Mutational analysis of a minibinder against a tRNA synthetase SAD domain protein

The site on this threonyl/alanyl tRNA synthetase SAD domain-containing protein poses a mixed chemical problem: histidines, lysines, nonpolar side chains and strand backbone lie close together, and a binder must make up for the water it strips from any polar group it covers. The starting design is a 72-residue helical minibinder ending in a long loop, or tail.

Target sequence: MTQALYLTGVLAAEVEVLDCTSCEDGRFAIRLSATPFHPQGGGQPSDKGSIAEVEVVHVAIEQGEIIHYSSQPVALGAALAKVDLNTRNYHSRLHSAGHLIAHVMHLFGWQAIKAQHWPSDARVQFIPLDTAQQLDGETLQQQCSHYIQANLPTHLHQHADGFREISFGEFPAFPCGGTHVTALGDIGSIEIQSYQFKKGKLSVSYSVAEEVA

Starting binder sequence: NRERLQALPPDEKFAYISRRMREIKVEYGDQLSERELQKLFRELYREVYGPAFERATADDEDDDRFYRYPGN

Predicted starting complex, target first:
């Protein structure tokens, strides 16, 4: 089983390439002894980066194994694995933004039921609770900006059974398998791109700047 | 007992969902794909939120990019 170095915040490590198998789509499936790459999950895309200078384009958990997909084959044995920090940070900002949106909407009586934190397609979807109050995208954006300006810290709660929870300041902790900013100010600004209620579901689309100003 | 769950106050629904998601992840997380875990979480949400959840998700398609939030 691949050691999950990404849970400790490691961005680069000397690892062993255990196997490398060609795929029908022209990519190569790589297993490692240990990995700094965060696989896709929690509504967040995988990390990208390199193994032995070969580009890693996707990482996923398949049948209990962490599989790294590369554009070229990689030799077995010792190799340097490196995560692209800019991609990691952008995904973390999107992920944290989505959860902040969920917490703010919950204060107004809306329960998040689905989310994705994908570049160019980030959304959180809600149902109304009995206490739901009507608001709009502009108000939501202003509320999120308040907490970002307050720069609430992120707290990681790692449990002995392997369960991970994250909290922002005094908001309730939430289960999370992804990555987050260390404090909410690092999100930058959130743009609410759409705010639509249809068929009992509120859909909120959002973005963060691809680069921090 | 869905009727009992659906009658709970929001805070108790949140606590129930959070506990159940933890139990599912601890017991099955190593054995299931993200997509399979999300199907279990979807059923958990359906138990707790009932008709409102069913109505909101009636047209949903399977998508391995989504996951369910715990009730917060």
């Amino acid at each position: 089983m691949t050691q999950a170095l990404y849970l400790t915040g490691v961005l680069a490590a000397e690892v062993e390439v255990l196997d490398c198998t060609s795929c029908e789509d022209g990519r190569f499936a790589i297993r490692l002894s240990a990995t700094p790459f965060h696989p896709q999950g929690g509504g967040q895309p995988s990390d990208k980066g390199s193994i032995a200078e070969v580009e890693v384009v996707h990482v996923a958990i398949e049948q209990g194994e962490i599989i790294h997909y590369s554009s070229q084959p990689v030799a077995l044995g010792a190799a340097l694995a490196k995560v692209d920090l800019n991609t990691r940070n952008y995904h973390s900002r999107l992920h944290s933004a989505g959860h902040l949106i969920a917490h703010v909407m919950h204060l107004f009586g809306w329960q998040a039921i689905k989310a994705q934190h994908w570049p160019s397609d980030a959304r959180v979807q809600f149902i109304p609770l009995d206490t739901a109050q009507q608001l709009d995208g502009e108000t939501l954006q202003q509320q999120c900006s308040h907490y970002i300006q307050a720069n609430l810290p992120t707290h990681l709660h790692q449990h002995a059974d392997g369960f991970r929870e994250i909290s922002f300041g005094e908001f309730p902790a939430f289960p999370c398998g992804g990555t987050h900013v260390t404090a909410l100010g690092d999100i930058g600004s959130i743009e609410i791109q759409s705010y639509q209620f249809k068929k009992g579901k509120l859909s909120v689309s959002y973005s963060v700047a691809e680069e921090v100003a | 007992n869905r009727e009992r769950l659906q009658a709970l106050p929001p805070d108790e629904k949140f606590a129930y969902i959070s506990r159940r998601m933890r139990e599912i992840k601890v017991e099955y997380g190593d054995q299931l794909s993200e997509r399979e875990l999300q199907k279990l979480f979807r059923e958990l949400y359906r138990e707790v939120y009932g008709p409102a959840f069913e109505r909101a998700t009636a047209d949903d398609e399977d998508d391995d990019r989504f996951y369910r939030y715990p009730g917060n």

All structures and outcomes here are computed, not measured in an assay. Each round mutates the baseline, the best design so far, and is compared with it. Mutations carry forward only where a new baseline is declared.

In round 1, predicted affinity decreases following Gly71Ala. The tail glycine has no steady target contact, and alanine only grazes target Gln111, while binder Tyr49 loses its hydrogen bond and packing with that residue. The tail may need the backbone freedom of glycine here.

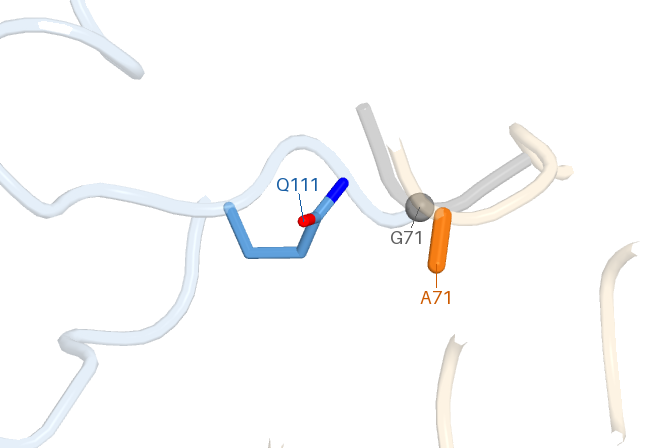
Gly71Ala beside target Gln111, with the old side chain gray, the new one orange and target residues blue. Throughout, dashed lines are the polar contacts of just the one model drawn; the text counts only contacts that most of the models share.

In round 2, Arg22His does not appreciably alter predicted binding. In helix 2, arginine forms a salt bridge with target Asp161 and lies against target His159 and Phe163. Histidine hydrogen bonds to Asp161 and still meets Phe163, apparently an adequate substitute.

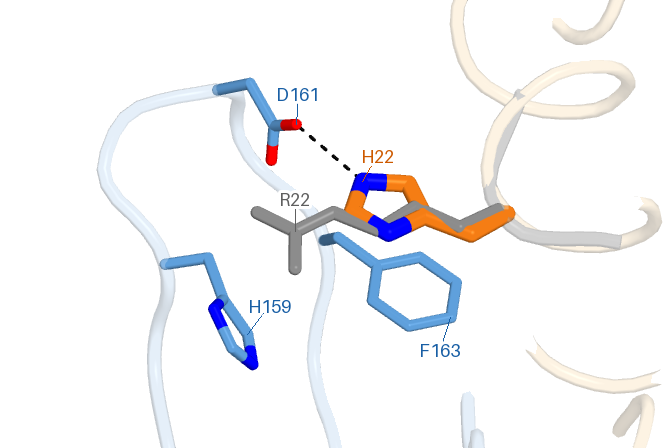
Arg22His with target His159, Asp161 and Phe163.

Bearing Phe14Met/Ala52Glu in round 3, the binder is predicted to bind far less strongly. Phe14 in helix 2 and Ala52 in helix 4 only brush target Ala173 and Ile127, respectively. The variant cannot be placed reliably on the target, so contacts do not explain the loss.

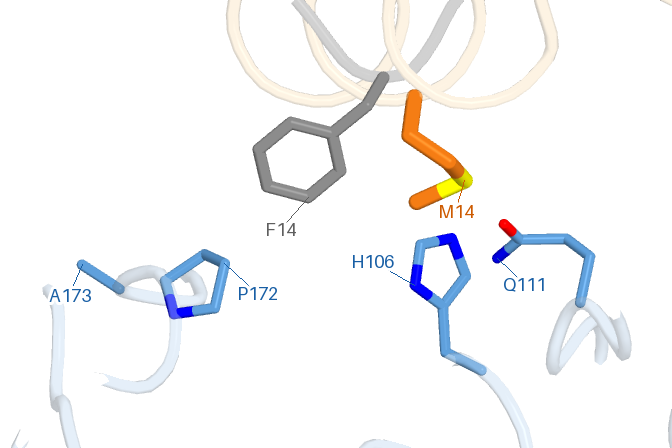
Phe14Met laid onto the earlier pose, with target His106, Gln111, Pro172 and Ala173.

In round 4, modelled affinity increases following Phe66Gln/Arg68Glu, giving a new baseline. In the tail, Arg68 sits against the like-charged target Lys114. In a shifted pose, Glu68 instead hydrogen bonds to target His95, His99 and His117 and takes over binder Tyr67's backbone pairing with target Ala115. Position 66 leaves target Lys114, Ala115 and Gln116 for Gln40 and Trp118. Reduced repulsion and a polar partner for the histidines plausibly help, although neither mutation is tested alone.

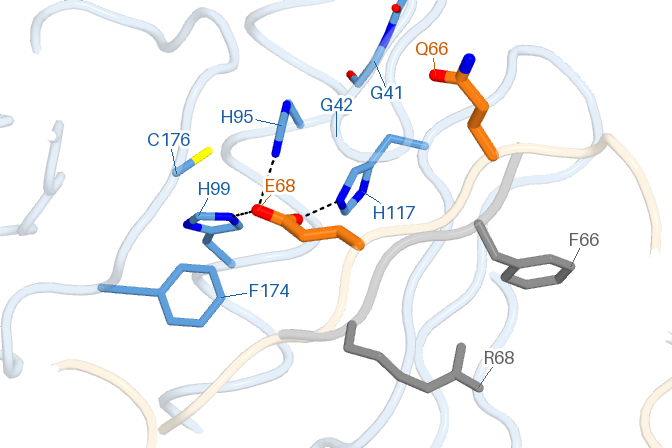
Phe66Gln/Arg68Glu with the old binder laid onto the new pose, near target Gln40, Gly42, His95, His99 and His117.

In round 5, Ala52Gly/Glu68Gln sharply reduces predicted binding. The pose shifts, and Gln68 gives up the histidine and backbone hydrogen bonds, merely skimming target Ile113 and Lys114. Gly52 loses alanine's marginal contact with target Ile127 and may loosen helix 4. Either mutation could be responsible.

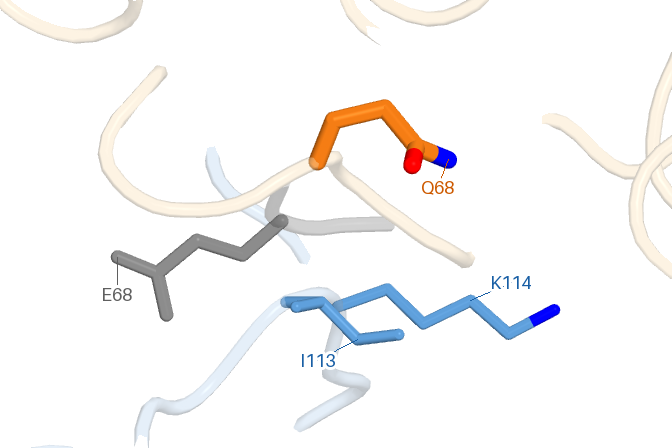
Glu68Gln with the old binder laid onto the new pose, near target Ile113 and Lys114.

With Tyr49His/Arg55Pro in round 6, the binder is expected to bind much less strongly. Tyr49 in helix 3 hydrogen bonds to target Gln111 and rests on Ile127, whereas Arg55 hardly reaches target Lys199. No dependable pose emerges for the variant, though proline could well disrupt helix 4.

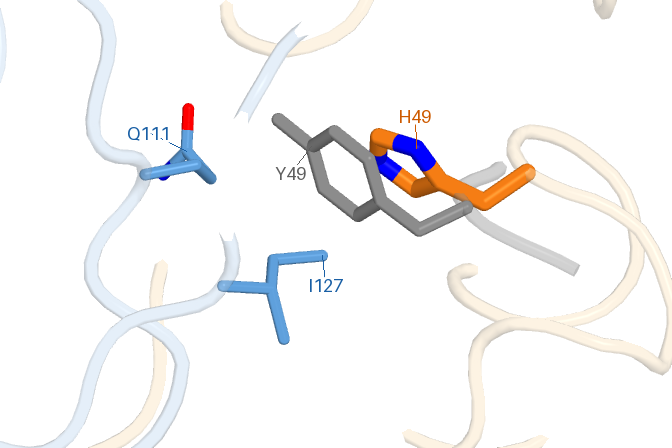
Tyr49His with target Gln111 and Ile127.

In round 7, computed affinity rises following Asp60Glu/Glu68Tyr, and this variant becomes the baseline. Tail residue 60 keeps its salt bridges with target Lys114 and Lys201. The pose shifts as position 68 leaves the histidines to lie against Lys114, while binder Tyr67 pairs with the target Ala115 backbone again and hydrogen bonds to His99 and His117. Tyr68 may suit the lysine because it covers the hydrocarbon stem without arginine's repulsion.

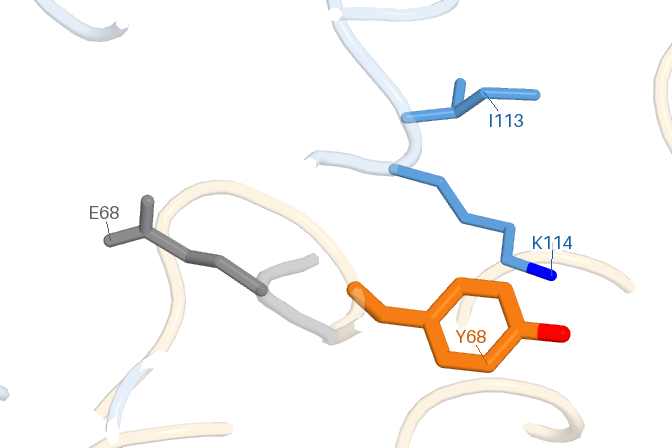
Glu68Tyr with the old binder laid onto the new pose, near target Ile113 and Lys114.

In round 8, Glu60Gln/Asp63Ser reduces modelled binding. Gln60 trades the salt bridges to target Lys114 and Lys201 for a hydrogen bond to Gln125, and Ser63 loses only a glancing contact with target Gln116. The missing charge at position 60 seems the likelier cause, but it is not isolated.

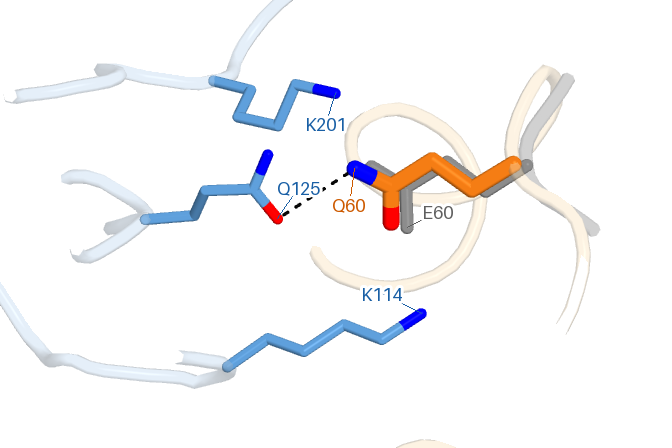
Glu60Gln with target Lys114, Gln125 and Lys201.

Bearing Pro10Met/Tyr69Asn in round 9, the binder is predicted to bind less strongly. In helix 2, Met10 keeps proline's contact with target Leu129 and adds His106. In the tail, Tyr69 fits against target His99, Ala102, Ala112 and Ile113, hydrogen bonding to His99 and pairing with the Ile113 backbone, whereas Asn69 only grazes His99 and Pro175. Asparagine is probably too small to replace the ring.

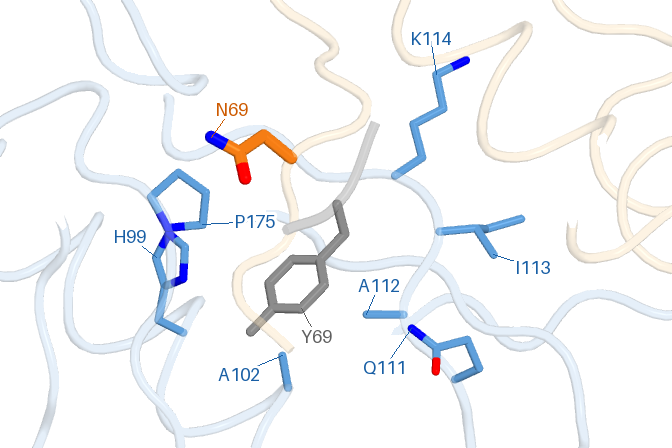
Tyr69Asn with target His99, Ala102, Ala112, Ile113 and Pro175.

In round 10, predicted affinity is roughly maintained following Tyr45Leu/Tyr67Gln. Leu45 in helix 3 still covers target Ile113 but loses tyrosine's hydrogen bond to the Ala112 backbone. Gln67 retains contact with target Gly42 and backbone pairing with Ala115, without the hydrogen bonds to His99 and His117. New packing of binder Tyr49 against target Gln111 and Ile113 may compensate.

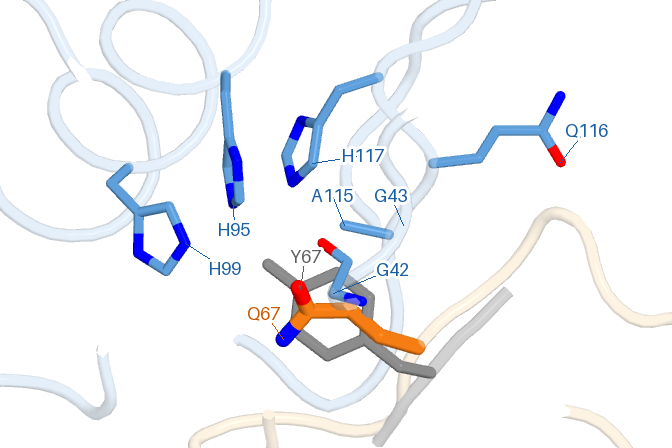
Tyr67Gln with target Gly42, Gly43, His99, Ala115 and His117.

In round 11, Phe53Ala greatly weakens computed binding. The phenyl ring in helix 4 rests on target Ile113, whereas alanine makes no lasting contact, and binder Tyr45 also loses its hydrogen bond to target Ala112. This single mutation suggests that nonpolar packing over Ile113 anchors the helices.

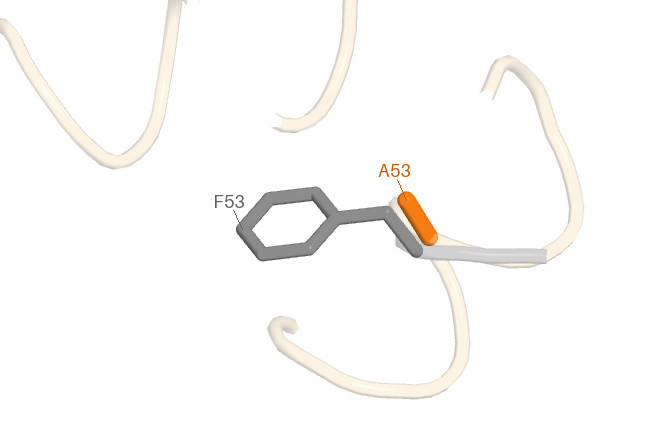
Phe53Ala with the old binder laid onto the new pose and no target residue near enough to draw.

With Ala56Phe/Glu60Arg in round 12, the binder is expected to bind less strongly. In helix 4, Ala56 makes a backbone hydrogen bond to target Lys201, while Phe56 instead spreads over target Ile113, Lys114, Gln125, Ile127 and Lys201. Arg60 loses the lysine salt bridges, and binder Asp59 loses its bridge to target Lys199. The added packing apparently cannot offset the lost charge pairing.

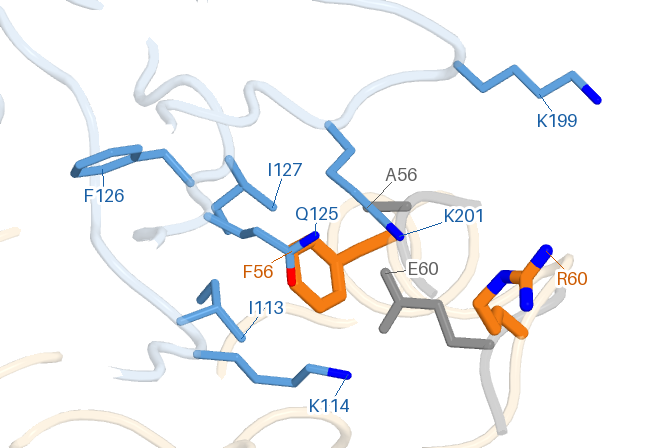
Ala56Phe/Glu60Arg with target Ile113, Lys114, Gln125, Ile127, Lys199 and Lys201.

In round 13, modelled affinity increases following Glu60Asp, which restores the starting residue and sets a new baseline. Both acids bridge target Lys114 and Lys201, so the contacts do not explain the gain. The shorter aspartate may lose less flexibility on binding.

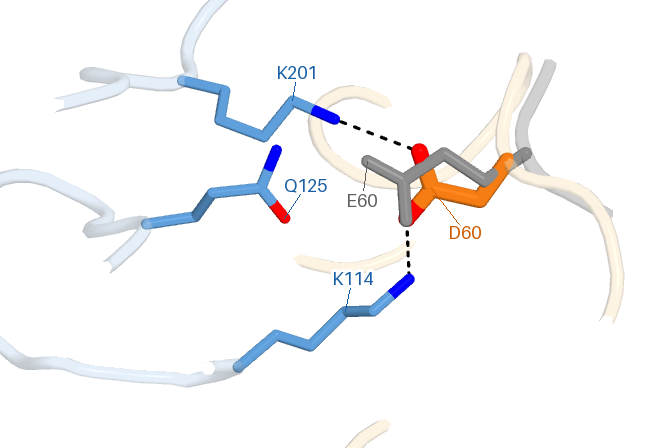
Glu60Asp with target Lys114, Gln125 and Lys201.

In round 14, Phe14Trp/Tyr67Leu reduces predicted binding. Either ring at position 14 lies against target Gln111. Leu67 keeps contact with target Gly42 and Gly43 and the Ala115 backbone pairing, but cannot hydrogen bond to His99 or His117. A nonpolar group may sit poorly beside these histidines, although tryptophan could share the cost.

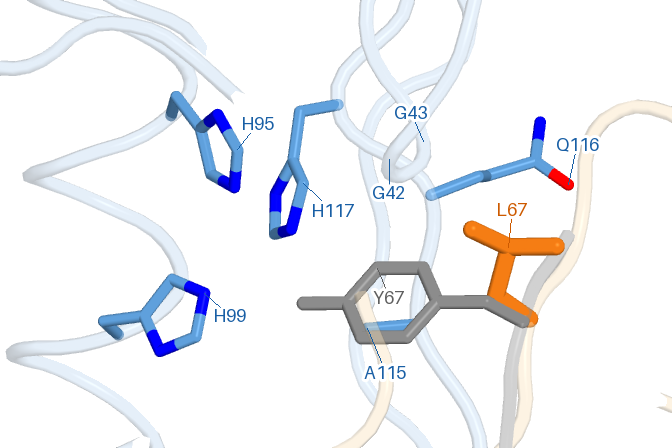
Tyr67Leu with target Gly42, Gly43, His99, Ala115 and His117.

Bearing Tyr67Phe in round 15, the binder is predicted to bind far less strongly. Removing only the hydroxyl eliminates the hydrogen bonds to target His99 and His117 and leaves packing against Gly42 alone, while backbone pairing with Ala115 persists. Since glutamine is tolerated alongside Tyr45Leu without those hydrogen bonds, the preference may be for a polar tip more generally.

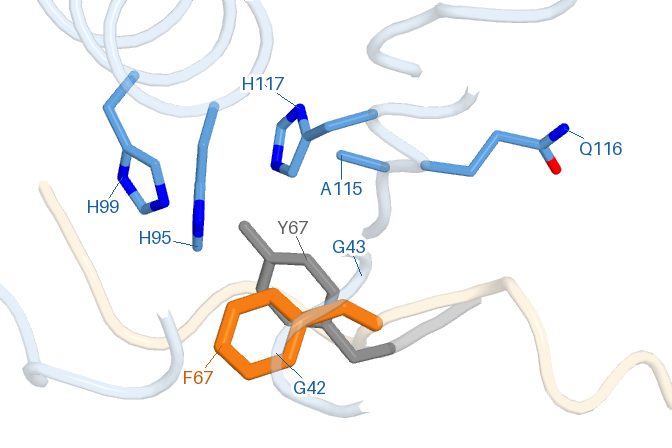
Tyr67Phe with target Gly42, Gly43, His99, Ala115 and His117.

In round 16, computed affinity falls following Arg65Phe/Gln66Asp. In the tail, Arg65 lies on target Trp118 and forms a salt bridge with Asp121, despite the nearby target Arg123, whereas Phe65 only skims Gln116 and Trp118. Asp66 replaces glutamine's hydrogen bond and packing at target Lys114 with a salt bridge, and binder Tyr67 loses its hydrogen bond to target His99. The new ion pair seems insufficient to cover these losses.

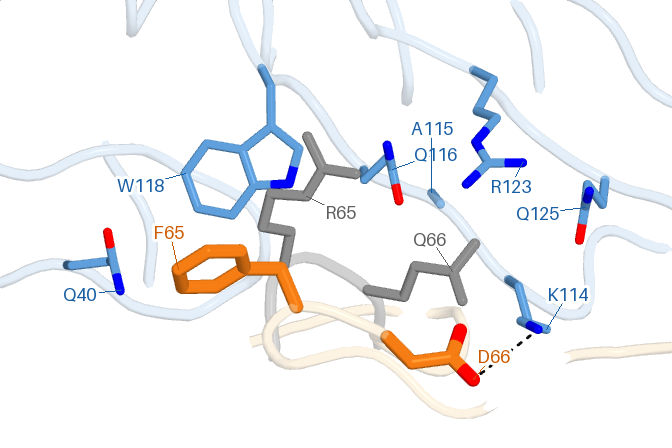
Arg65Phe/Gln66Asp with target Lys114, Gln116, Trp118 and Arg123.

In round 17, Ala52Leu/Arg55Ser strongly reduces modelled binding. Ala52 lightly touches target Ile127 and Arg55 lies along target Lys199, but neither replacement holds a steady contact. The pose shifts, separating binder Pro10 from target Leu129 and binder Arg22 from target His159. These helix 4 positions may influence how the whole binder is seated.

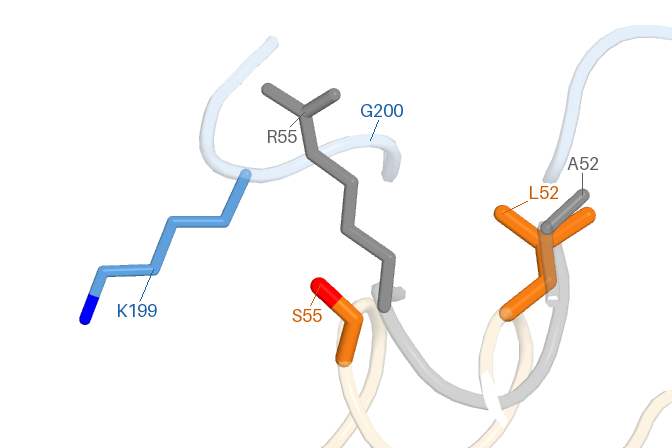
Ala52Leu/Arg55Ser with target Lys199 and Gly200.

With Arg65Ile/Tyr67Phe in round 18, the binder is expected to bind less strongly. Ile65 exchanges the salt bridge to target Asp121 for packing across Lys114, Ala115, Gln116, Arg123 and Gln125. Phe67 meets target Gly43 and Trp118 but again lacks the histidine hydrogen bonds. The drop is smaller than for Tyr67Phe alone, suggesting that the isoleucine's packing partly compensates.

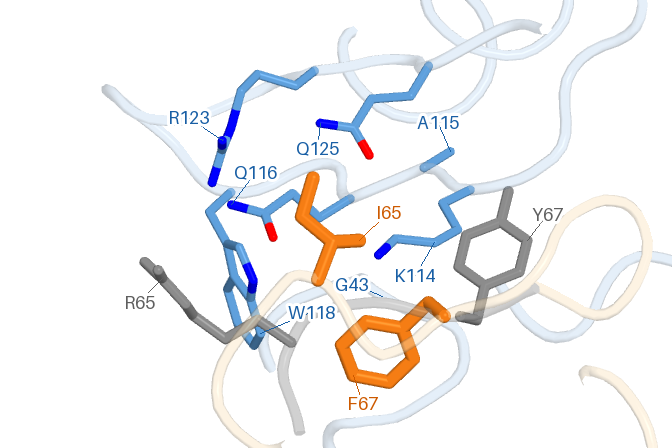
Arg65Ile/Tyr67Phe with target Gly43, Lys114, Ala115, Gln116, Trp118, Arg123 and Gln125.

The best design overall is the baseline from round 13, which differs from the start by Phe66Gln/Arg68Tyr. Its interface is modelled with confidence, and it is predicted to bind far more strongly than the starting design.

Final binder sequence: NRERLQALPPDEKFAYISRRMREIKVEYGDQLSERELQKLFRELYREVYGPAFERATADDEDDDRQYYYPGN

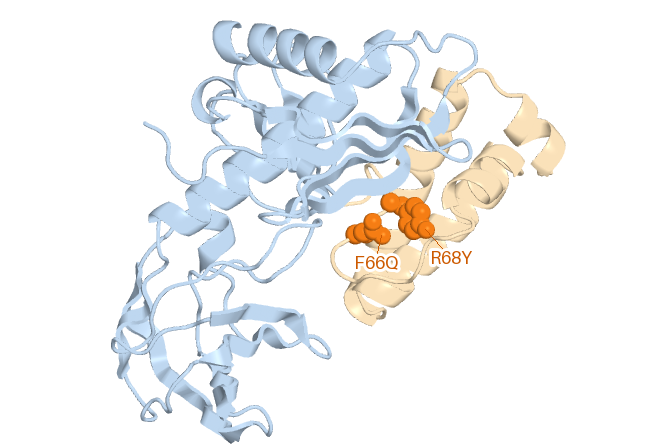
The final complex, with the target pale blue, the binder pale orange and the Phe66Gln/Arg68Tyr side chains as orange spheres.

The predictions favor a binder whose tail pairs with the target backbone at Ile113 and Ala115. Binder position 67 is best served by a polar tip, such as the tyrosine hydroxyl that reaches target His99 and His117, and position 69 apparently by a large ring against target Ala102 and Ala112. Neutral Gln66 and Tyr68 lie against target Lys114. An acid at binder position 60, preferably aspartate, pairs with target Lys114 and Lys201. On the helices, the predictions favor a bulky nonpolar side chain at position 53 over target Ile113, while position 22 accepts arginine or histidine beside target Asp161.

The clearest changes to avoid are removing the hydroxyl of Tyr67, truncating Phe53 and replacing Gly71 with alanine. With less certainty, because the mutations come in pairs, the predictions also disfavor a neutral or positive residue at position 60, a small one at position 69, and changes to Ala52 or Arg55 in helix 4.